Designing a minibinder against a Helicobacter protein

The target is a Helicobacter protein annotated as containing a putative pyridoxamine 5'-phosphate oxidase domain. Its site spans helix, strand and loop, mixing hydrophobic side chains with charged ones.

Target sequence: MNEKIKDFIKKQHLLVLSVLEADSSGFGVYSASCYYAFDVQNLALLFKSAQDSRHIELCFLNPKVGINIAQDSKNIGRIQGVQIKARFHESTQAQKDLYYTRFPFAKIGSGEIFALEILWAKYTNNKLLLSNKITFTREK

The binder has 70 residues and meets the site mainly through two helices.

Starting sequence: SELFEKRRKKLAKKVIKRFDEKAEKAKKDPKKAKKVLRGMILLLAIFIDSGMYEAAKELAKKIKKFIKSQ

Modelled complex:
Amino acid sequence: MNEKIKDFIKKQHLLVLSVLEADSSGFGVYSASCYYAFDVQNLALLFKSAQDSRHIELCFLNPKVGINIAQDSKNIGRIQGVQIKARFHESTQAQKDLYYTRFPFAKIGSGEIFALEILWAKYTNNKLLLSNKITFTREK
Amino acid sequence: SELFEKRRKKLAKKVIKRFDEKAEKAKKDPKKAKKVLRGMILLLAIFIDSGMYEAAKELAKKIKKFIKSQ
Repeated sequence: MNEKIKDFIKKQHLLVLSVLEADSSGFGVYSASCYYAFDVQNLALLFKSAQDSRHIELCFLNPKVGINIAQDSKNIGRIQGVQIKARFHESTQAQKDLYYTRFPFAKIGSGEIFALEILWAKYTNNKLLLSNKITFTREK
Repeated sequence: SELFEKRRKKLAKKVIKRFDEKAEKAKKDPKKAKKVLRGMILLLAIFIDSGMYEAAKELAKKIKKFIKSQ
């Protein structure tokens, strides 16, 4: 993974997770915001959620998820973001430890640590002439 | 893990039951029946893509029954 993508992901704290929703109202997409820790070695995003939350139930049914991480800015020319295709799966103990190193007070609350393996990512930076897009694809 | 897979299977059965109940309630409303059926079709595709073929077979039977009732 390109260092610019890694550096951007390391600096942010919040992801938006988007999952397919199949219910009685038809087709849809459900989104939730989660604080995350970055597992740089495995290229995974780690987050804590209640086991019975809507986005967790949807992830268990369909582990192919979309992720957006954006730097919030009023300056349109400084907006940065990454679009991610990921796979939801069980976290390892090392990944749980990594999450709690980033968010020590999260240990007080209930919930479970889950992993999002980055399969593909696209980094966009609108700053000046740096509008070039940098991509990552996980090798099989 | 076996625990993760057991949770997926339990959730799949619960969701199939929920759709079946919604389908029964929607029999008299063609617009609601159409939405429920589309949701069931998406769920079937999700089960197939995830390799949950036992859940897919169960849901397919419910879909067939619902279409016949329309």

All structures and outcomes here are computed, not measured in a laboratory. Each candidate edits the template, meaning the best binder so far, and is compared with it.

Candidate 1. Binder Arg7 rests on target Phe60 and forms a salt bridge with Glu112, while binder Phe47 grazes target Leu61. With Arg7→Lys and Phe47→Ile, is predicted binding tightened or loosened? Result: Loosened, by the look of the prediction. Lys7 pairs with target Glu90 instead, and Ile47 finds no steady partner. Either edit could be responsible, and neither is kept.

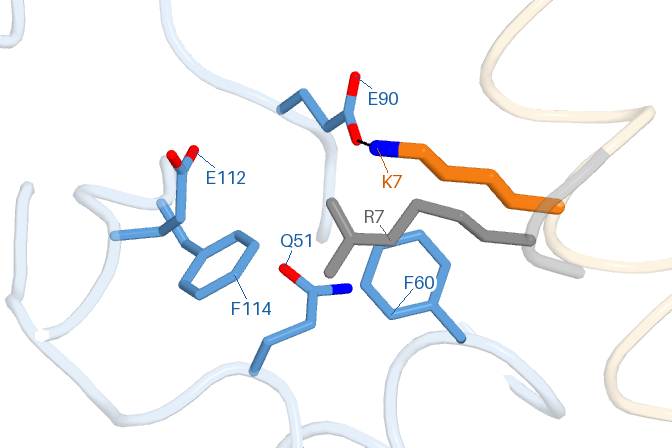
Arg7→Lys, with the old side chain gray, the new one orange, and target residues including Phe60, Glu90 and Glu112 blue. These views use one predicted model apiece and draw its polar contacts as dashes; some don't hold up in repeat predictions, and the text doesn't count them.

Candidate 2. Leu11, in the binder's first helix, lies against target Glu57 and Leu61; Met52, in a binder loop, has no lasting contact. Is the Leu11→Ile, Met52→Gln variant predicted to bind more strongly or weakly? Result: More strongly, as modelled, and it becomes the template. Ile11 packs against target Phe60 and Leu61, and Gln52 replaces binder Ser50 in hydrogen bonding to the Leu61 backbone. Binder Lys35 also gains a backbone hydrogen bond with target Gly26. Packing and polar bonding may both contribute.

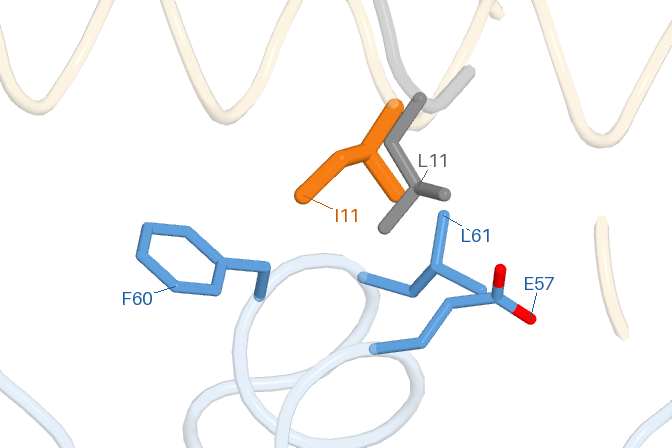
Leu11→Ile beside target Glu57, Phe60 and Leu61.

Candidate 3. Ile46, in the binder's second helix, touches target Asn62. Is Ile46→Arg expected to be affinity-enhancing, affinity-reducing or affinity-neutral? Result: Affinity-reducing, in the prediction. Arg46 keeps Asn62 and reaches target Leu20, but binder Lys35 releases target Ser25 and Gly26. A long, charged side chain may unsettle the helix's placement.

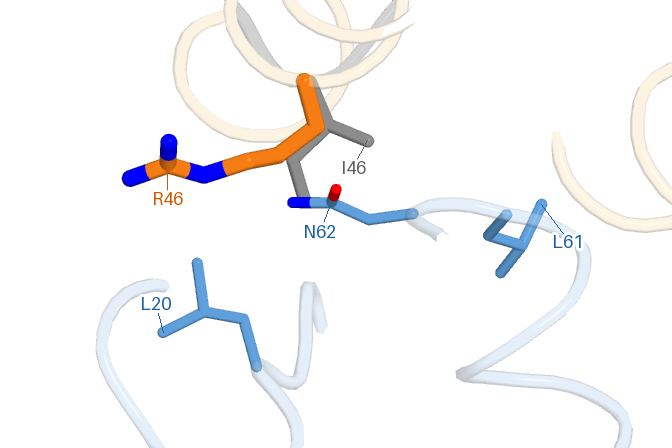
Ile46→Arg near target Leu20, Leu61 and Asn62.

Candidate 4. Val15, in the binder's first helix, sits against target Glu57 and Leu61. Does Val15→Met lose predicted affinity? Result: Yes, modelled affinity is lost. Met15 retains only Leu61, which binder Phe47 stops packing against, and the bond to target Gly26 goes. Methionine seems to fit this spot less well.

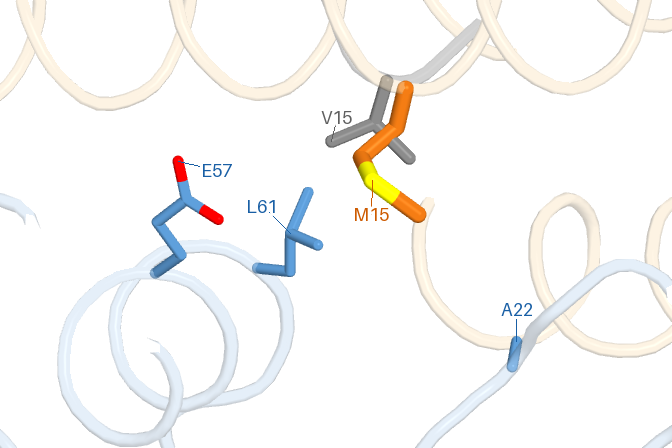
Val15→Met with target Ala22, Glu57 and Leu61.

Candidate 5. Asp49, in the binder's second helix, forms a salt bridge with target Lys64. Does Asp49→Tyr tighten or loosen computed binding? Result: It is predicted to loosen. Tyr49 only brushes Lys64, and contacts with the target's Ser24 to Gly26 loop fall away. Losing the complementary charge is the likely cause.

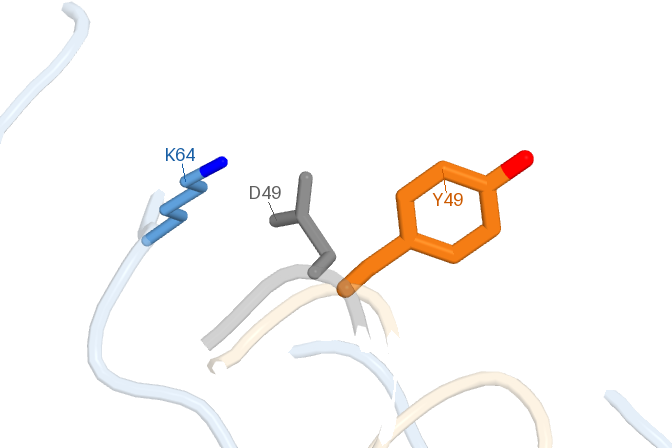
Asp49→Tyr beside target Lys64.

Candidate 6. Binder Val15 still contacts target Glu57 and Leu61. Is the Val15→Gly variant a stronger or weaker predicted binder than the template? Result: Weaker, by computation. Gly15 makes no stable contact, and the bond to target Gly26 disappears. Glycine offers no side chain for packing and may also destabilise the helix.

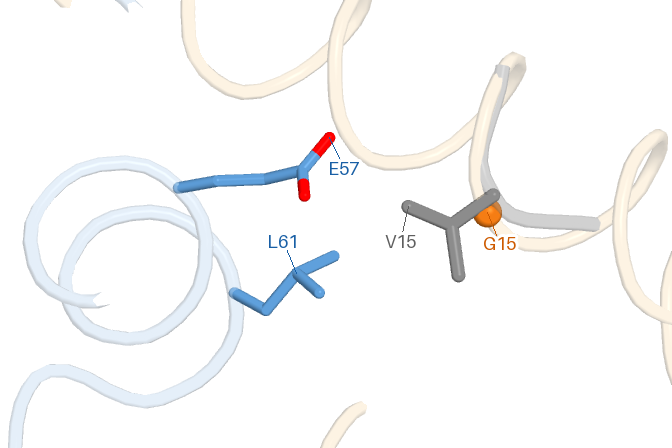
Val15→Gly with target Glu57 and Leu61.

Candidate 7. Binder Ile11 leans on target Phe60 and Leu61. Does Ile11→Val enhance, reduce or preserve modelled affinity? Result: It is predicted to be roughly affinity-neutral, and the template keeps Ile11. Val11 touches the same residues, although the bond to target Gly26 is lost. A smaller branched hydrophobic side chain apparently suffices.

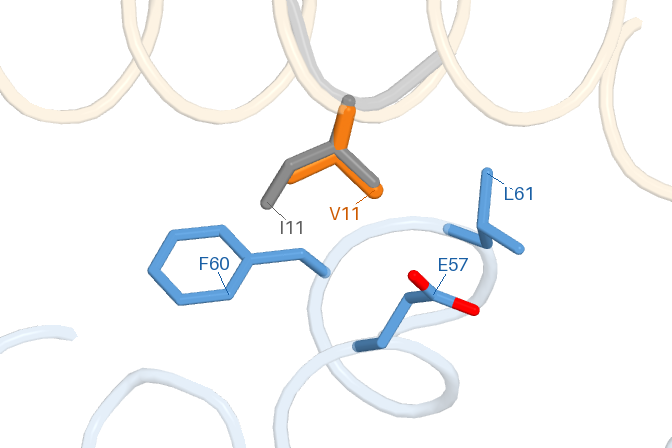
Ile11→Val near target Glu57, Phe60 and Leu61.

Candidate 8. Binder Phe4, early in the first helix, nestles among target Phe60, Phe88, His89, Glu90 and Phe114; binder Lys35 holds target Ser25 and Gly26. Do Phe4→Glu and Lys35→Gln cost predicted affinity? Result: Yes, computed affinity falls sharply. Glu4 hydrogen bonds to the Glu90 backbone but loses the phenylalanines and brings like charges together. Gln35 merely skims the target loop. Replacing an aromatic anchor with an acid probably hurts, though the edits are not separated.

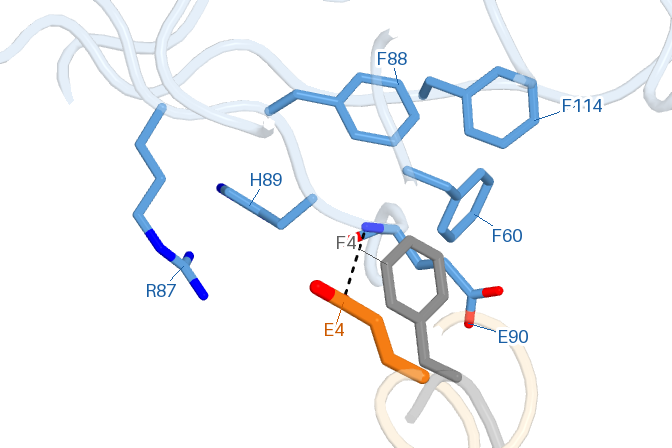
Phe4→Glu with target Phe60, Phe88, His89, Glu90 and Phe114.

Candidate 9. Binder Phe4 occupies that aromatic patch, while Leu42, in the binder's second helix, meets target Ala22 and Phe27. With Phe4→Val and Leu42→Ile, is predicted binding tightened or loosened? Result: Greatly loosened, as modelled. The binder cannot be placed reliably, so no contacts explain this. Loss of the ring is a plausible but unproven cause.

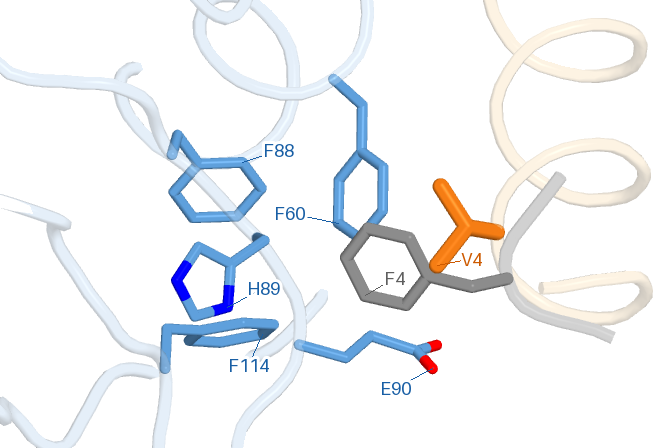
Phe4→Val with target Phe60, Phe88, His89, Glu90 and Phe114.

Candidate 10. Binder Arg7 touches target Phe60 and pairs with Glu112. Does Arg7→Lys alone make a stronger or weaker predicted binder? Result: Weaker, in the prediction. Lys7 keeps Phe60 and hydrogen bonds to target Gln51, but the Glu112 salt bridge and the distant bond to target Gly26 vanish. Arginine's longer reach and broad charged tip probably suit Glu112 better.

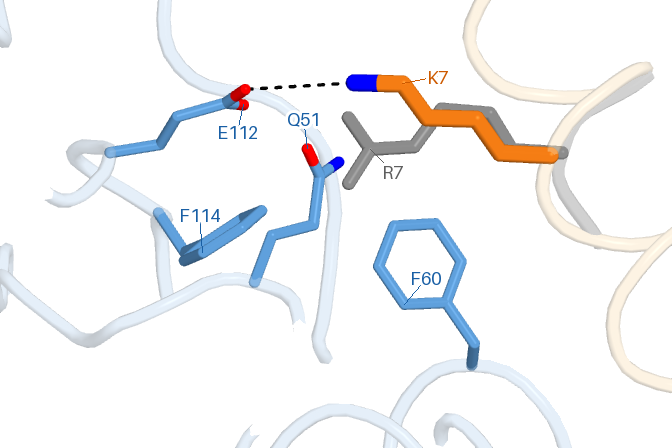
Arg7→Lys near target Gln51, Phe60 and Glu112.

Candidate 11. Arg38, in the binder's second helix, now only grazes target Gly26 and Phe27. Is Arg38→Gln expected to be affinity-enhancing, affinity-reducing or affinity-neutral? Result: Affinity-enhancing, as computed, so it joins the template. Gln38 settles against Phe27. A shorter, neutral side chain may lie more easily beside that ring.

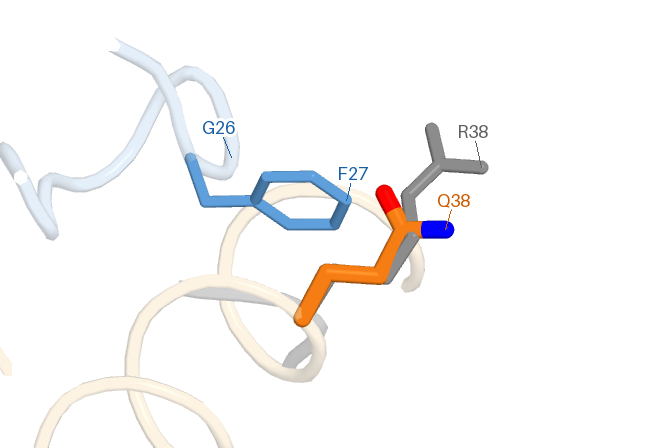
Arg38→Gln beside target Gly26 and Phe27.

Candidate 12. Binder Val15 contacts target Glu57 and Leu61, while binder Arg18 pairs with Glu57 close to the target's positive Arg54. Do Val15→Trp and Arg18→Lys lose predicted affinity? Result: Yes, the modelled loss is large. Trp15 hydrogen bonds to Glu57 and touches target Leu58 and Leu61, while Lys18 has no steady partner. The ring's bulk or the loss of Arg18's salt bridge may outweigh the new contacts.

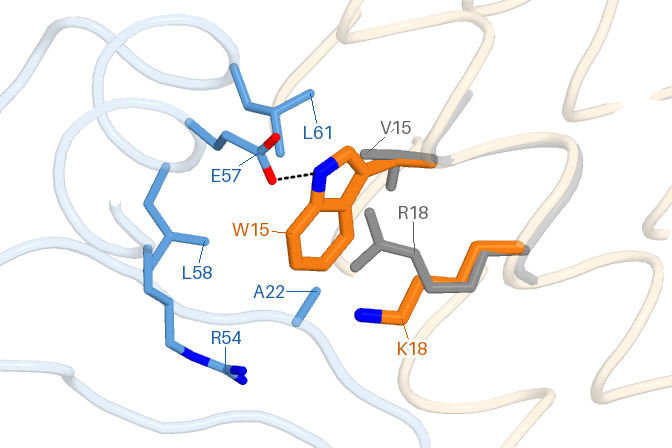
Val15→Trp and Arg18→Lys with target Arg54, Glu57, Leu58 and Leu61.

Candidate 13. Binder Val15 again starts against target Glu57 and Leu61; binder Leu43 scarcely reaches target Ala22 and Leu61. With Val15→Lys and Leu43→Gln, is predicted binding tightened or loosened? Result: Tightened, by the look of the prediction, and both edits carry forward. Lys15 keeps Leu61 and hydrogen bonds to the Ala22 backbone, despite lying near target Arg54. Gln43 stays marginal, and binder Arg18 leaves target Arg54 and Glu57. Lysine may help by packing with its stem and bonding with its tip, but its share is not isolated.

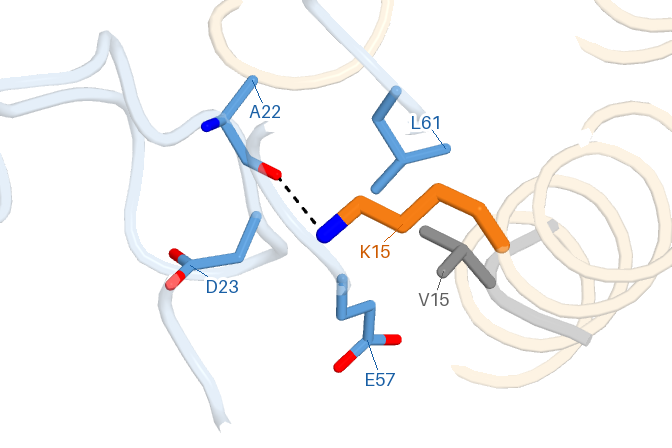
Val15→Lys near target Ala22, Asp23, Glu57 and Leu61.

Candidate 14. Phe19, in the binder's first helix, covers target Ala22 and Asp23; binder Gln43 brushes target Ala22 and Leu61. Is the Phe19→Tyr, Gln43→Ile variant a stronger or weaker predicted binder? Result: Far weaker, as computed. Tyr19 hydrogen bonds to the Ala22 and Asp23 backbones, and Ile43 packs against Ala22. However, the second helix loses contacts with target Ser24, Gly26 and Phe27, suggesting that local gains disturb the neighbouring fit.

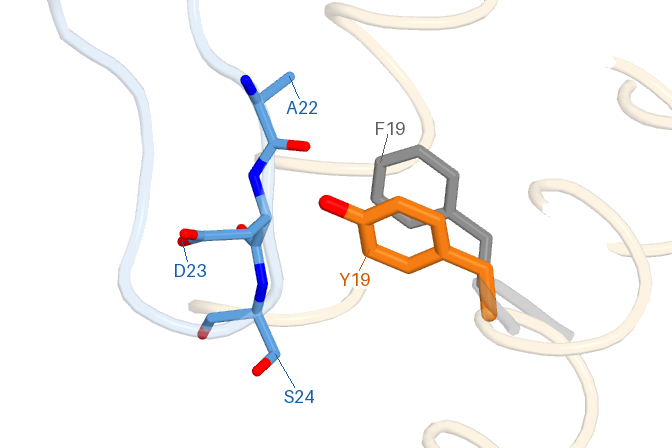
Phe19→Tyr beside target Ala22, Asp23 and Ser24.

Candidate 15. Binder Lys15 bonds to target Ala22 and touches Leu61; binder Phe19 rests on target Ala22 and Asp23. Are Lys15→Ala and Phe19→Leu together expected to be affinity-enhancing, affinity-reducing or affinity-neutral? Result: Affinity-reducing, in the prediction. Ala15 keeps Leu61 and Leu19 keeps Asp23, but both let go of Ala22, which may explain the decline.

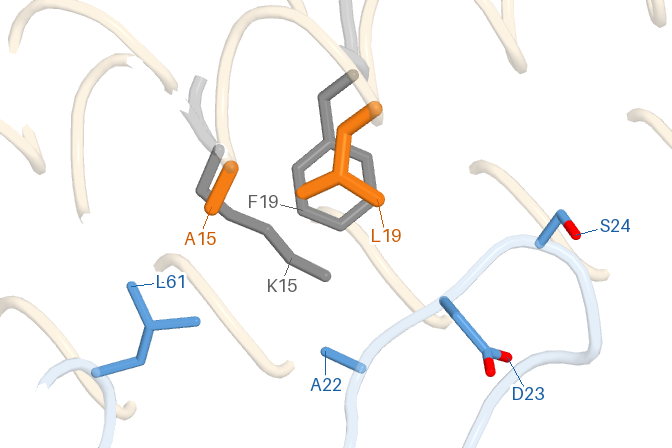
Lys15→Ala and Phe19→Leu with target Ala22, Asp23 and Leu61.

Candidate 16. Binder Leu42 lies against target Ala22 and Phe27. Does Leu42→Val lose predicted affinity? Result: No, it gains modelled affinity and is kept. Val42 retains both contacts and adds target Leu20, although binder Gln38 comes off Phe27. The compact side chain may let the helix sit closer to the target's strand.

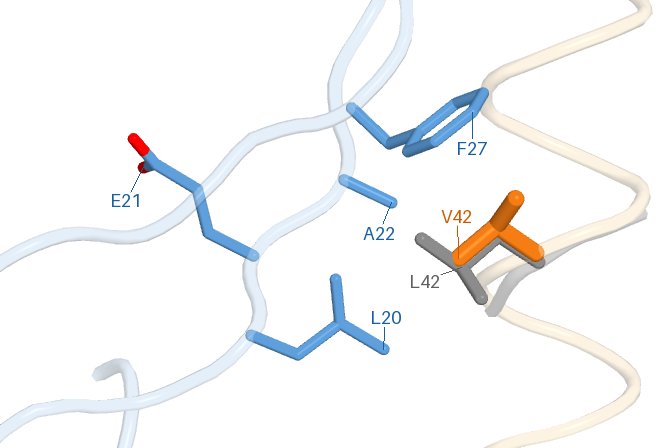
Leu42→Val near target Leu20, Ala22 and Phe27.

Candidate 16 is the best design overall, with a confidently modelled interface and far better predicted binding than the start. It carries Leu11→Ile, Val15→Lys, Arg38→Gln, Leu42→Val, Leu43→Gln and Met52→Gln.

Final sequence: SELFEKRRKKIAKKKIKRFDEKAEKAKKDPKKAKKVLQGMIVQLAIFIDSGQYEAAKELAKKIKKFIKSQ

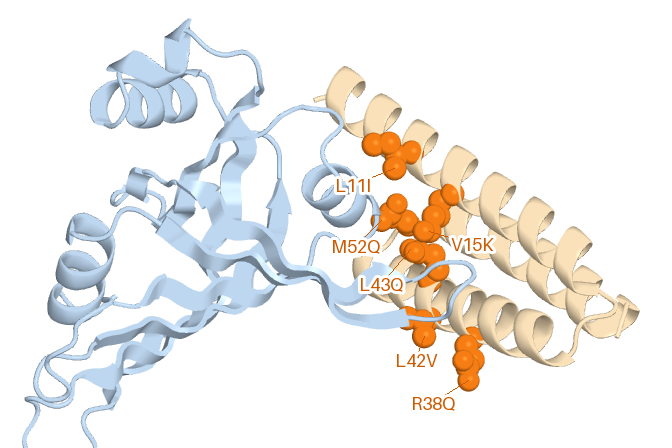
The final complex, with the target pale blue, the binder pale orange, and side chains that differ from the start as orange spheres.

On the binder's first helix, the predictions favor aromatic Phe4 among target Phe60, Phe88 and Phe114, Arg7 reaching target Glu112, and isoleucine or valine at position 11 over target Phe60 and Leu61. The favored design also holds target Ala22 through binder Lys15 and Phe19, though that evidence comes from paired edits.

On the second helix and beyond, they favor neutral Gln38, compact Val42 against target Leu20, Ala22 and Phe27, hydrophobic Ile46, and acidic Asp49 opposite target Lys64, with binder Gln52 bonding to the target's Leu61 backbone.

The predictions argue against lysine at binder position 7, methionine or glycine at 15, arginine at 46 and tyrosine at 49. Paired edits also caution against replacing Phe4 or Phe19, or combining Trp15 with Lys18. A new contact is best judged alongside what the rest of the interface gives up.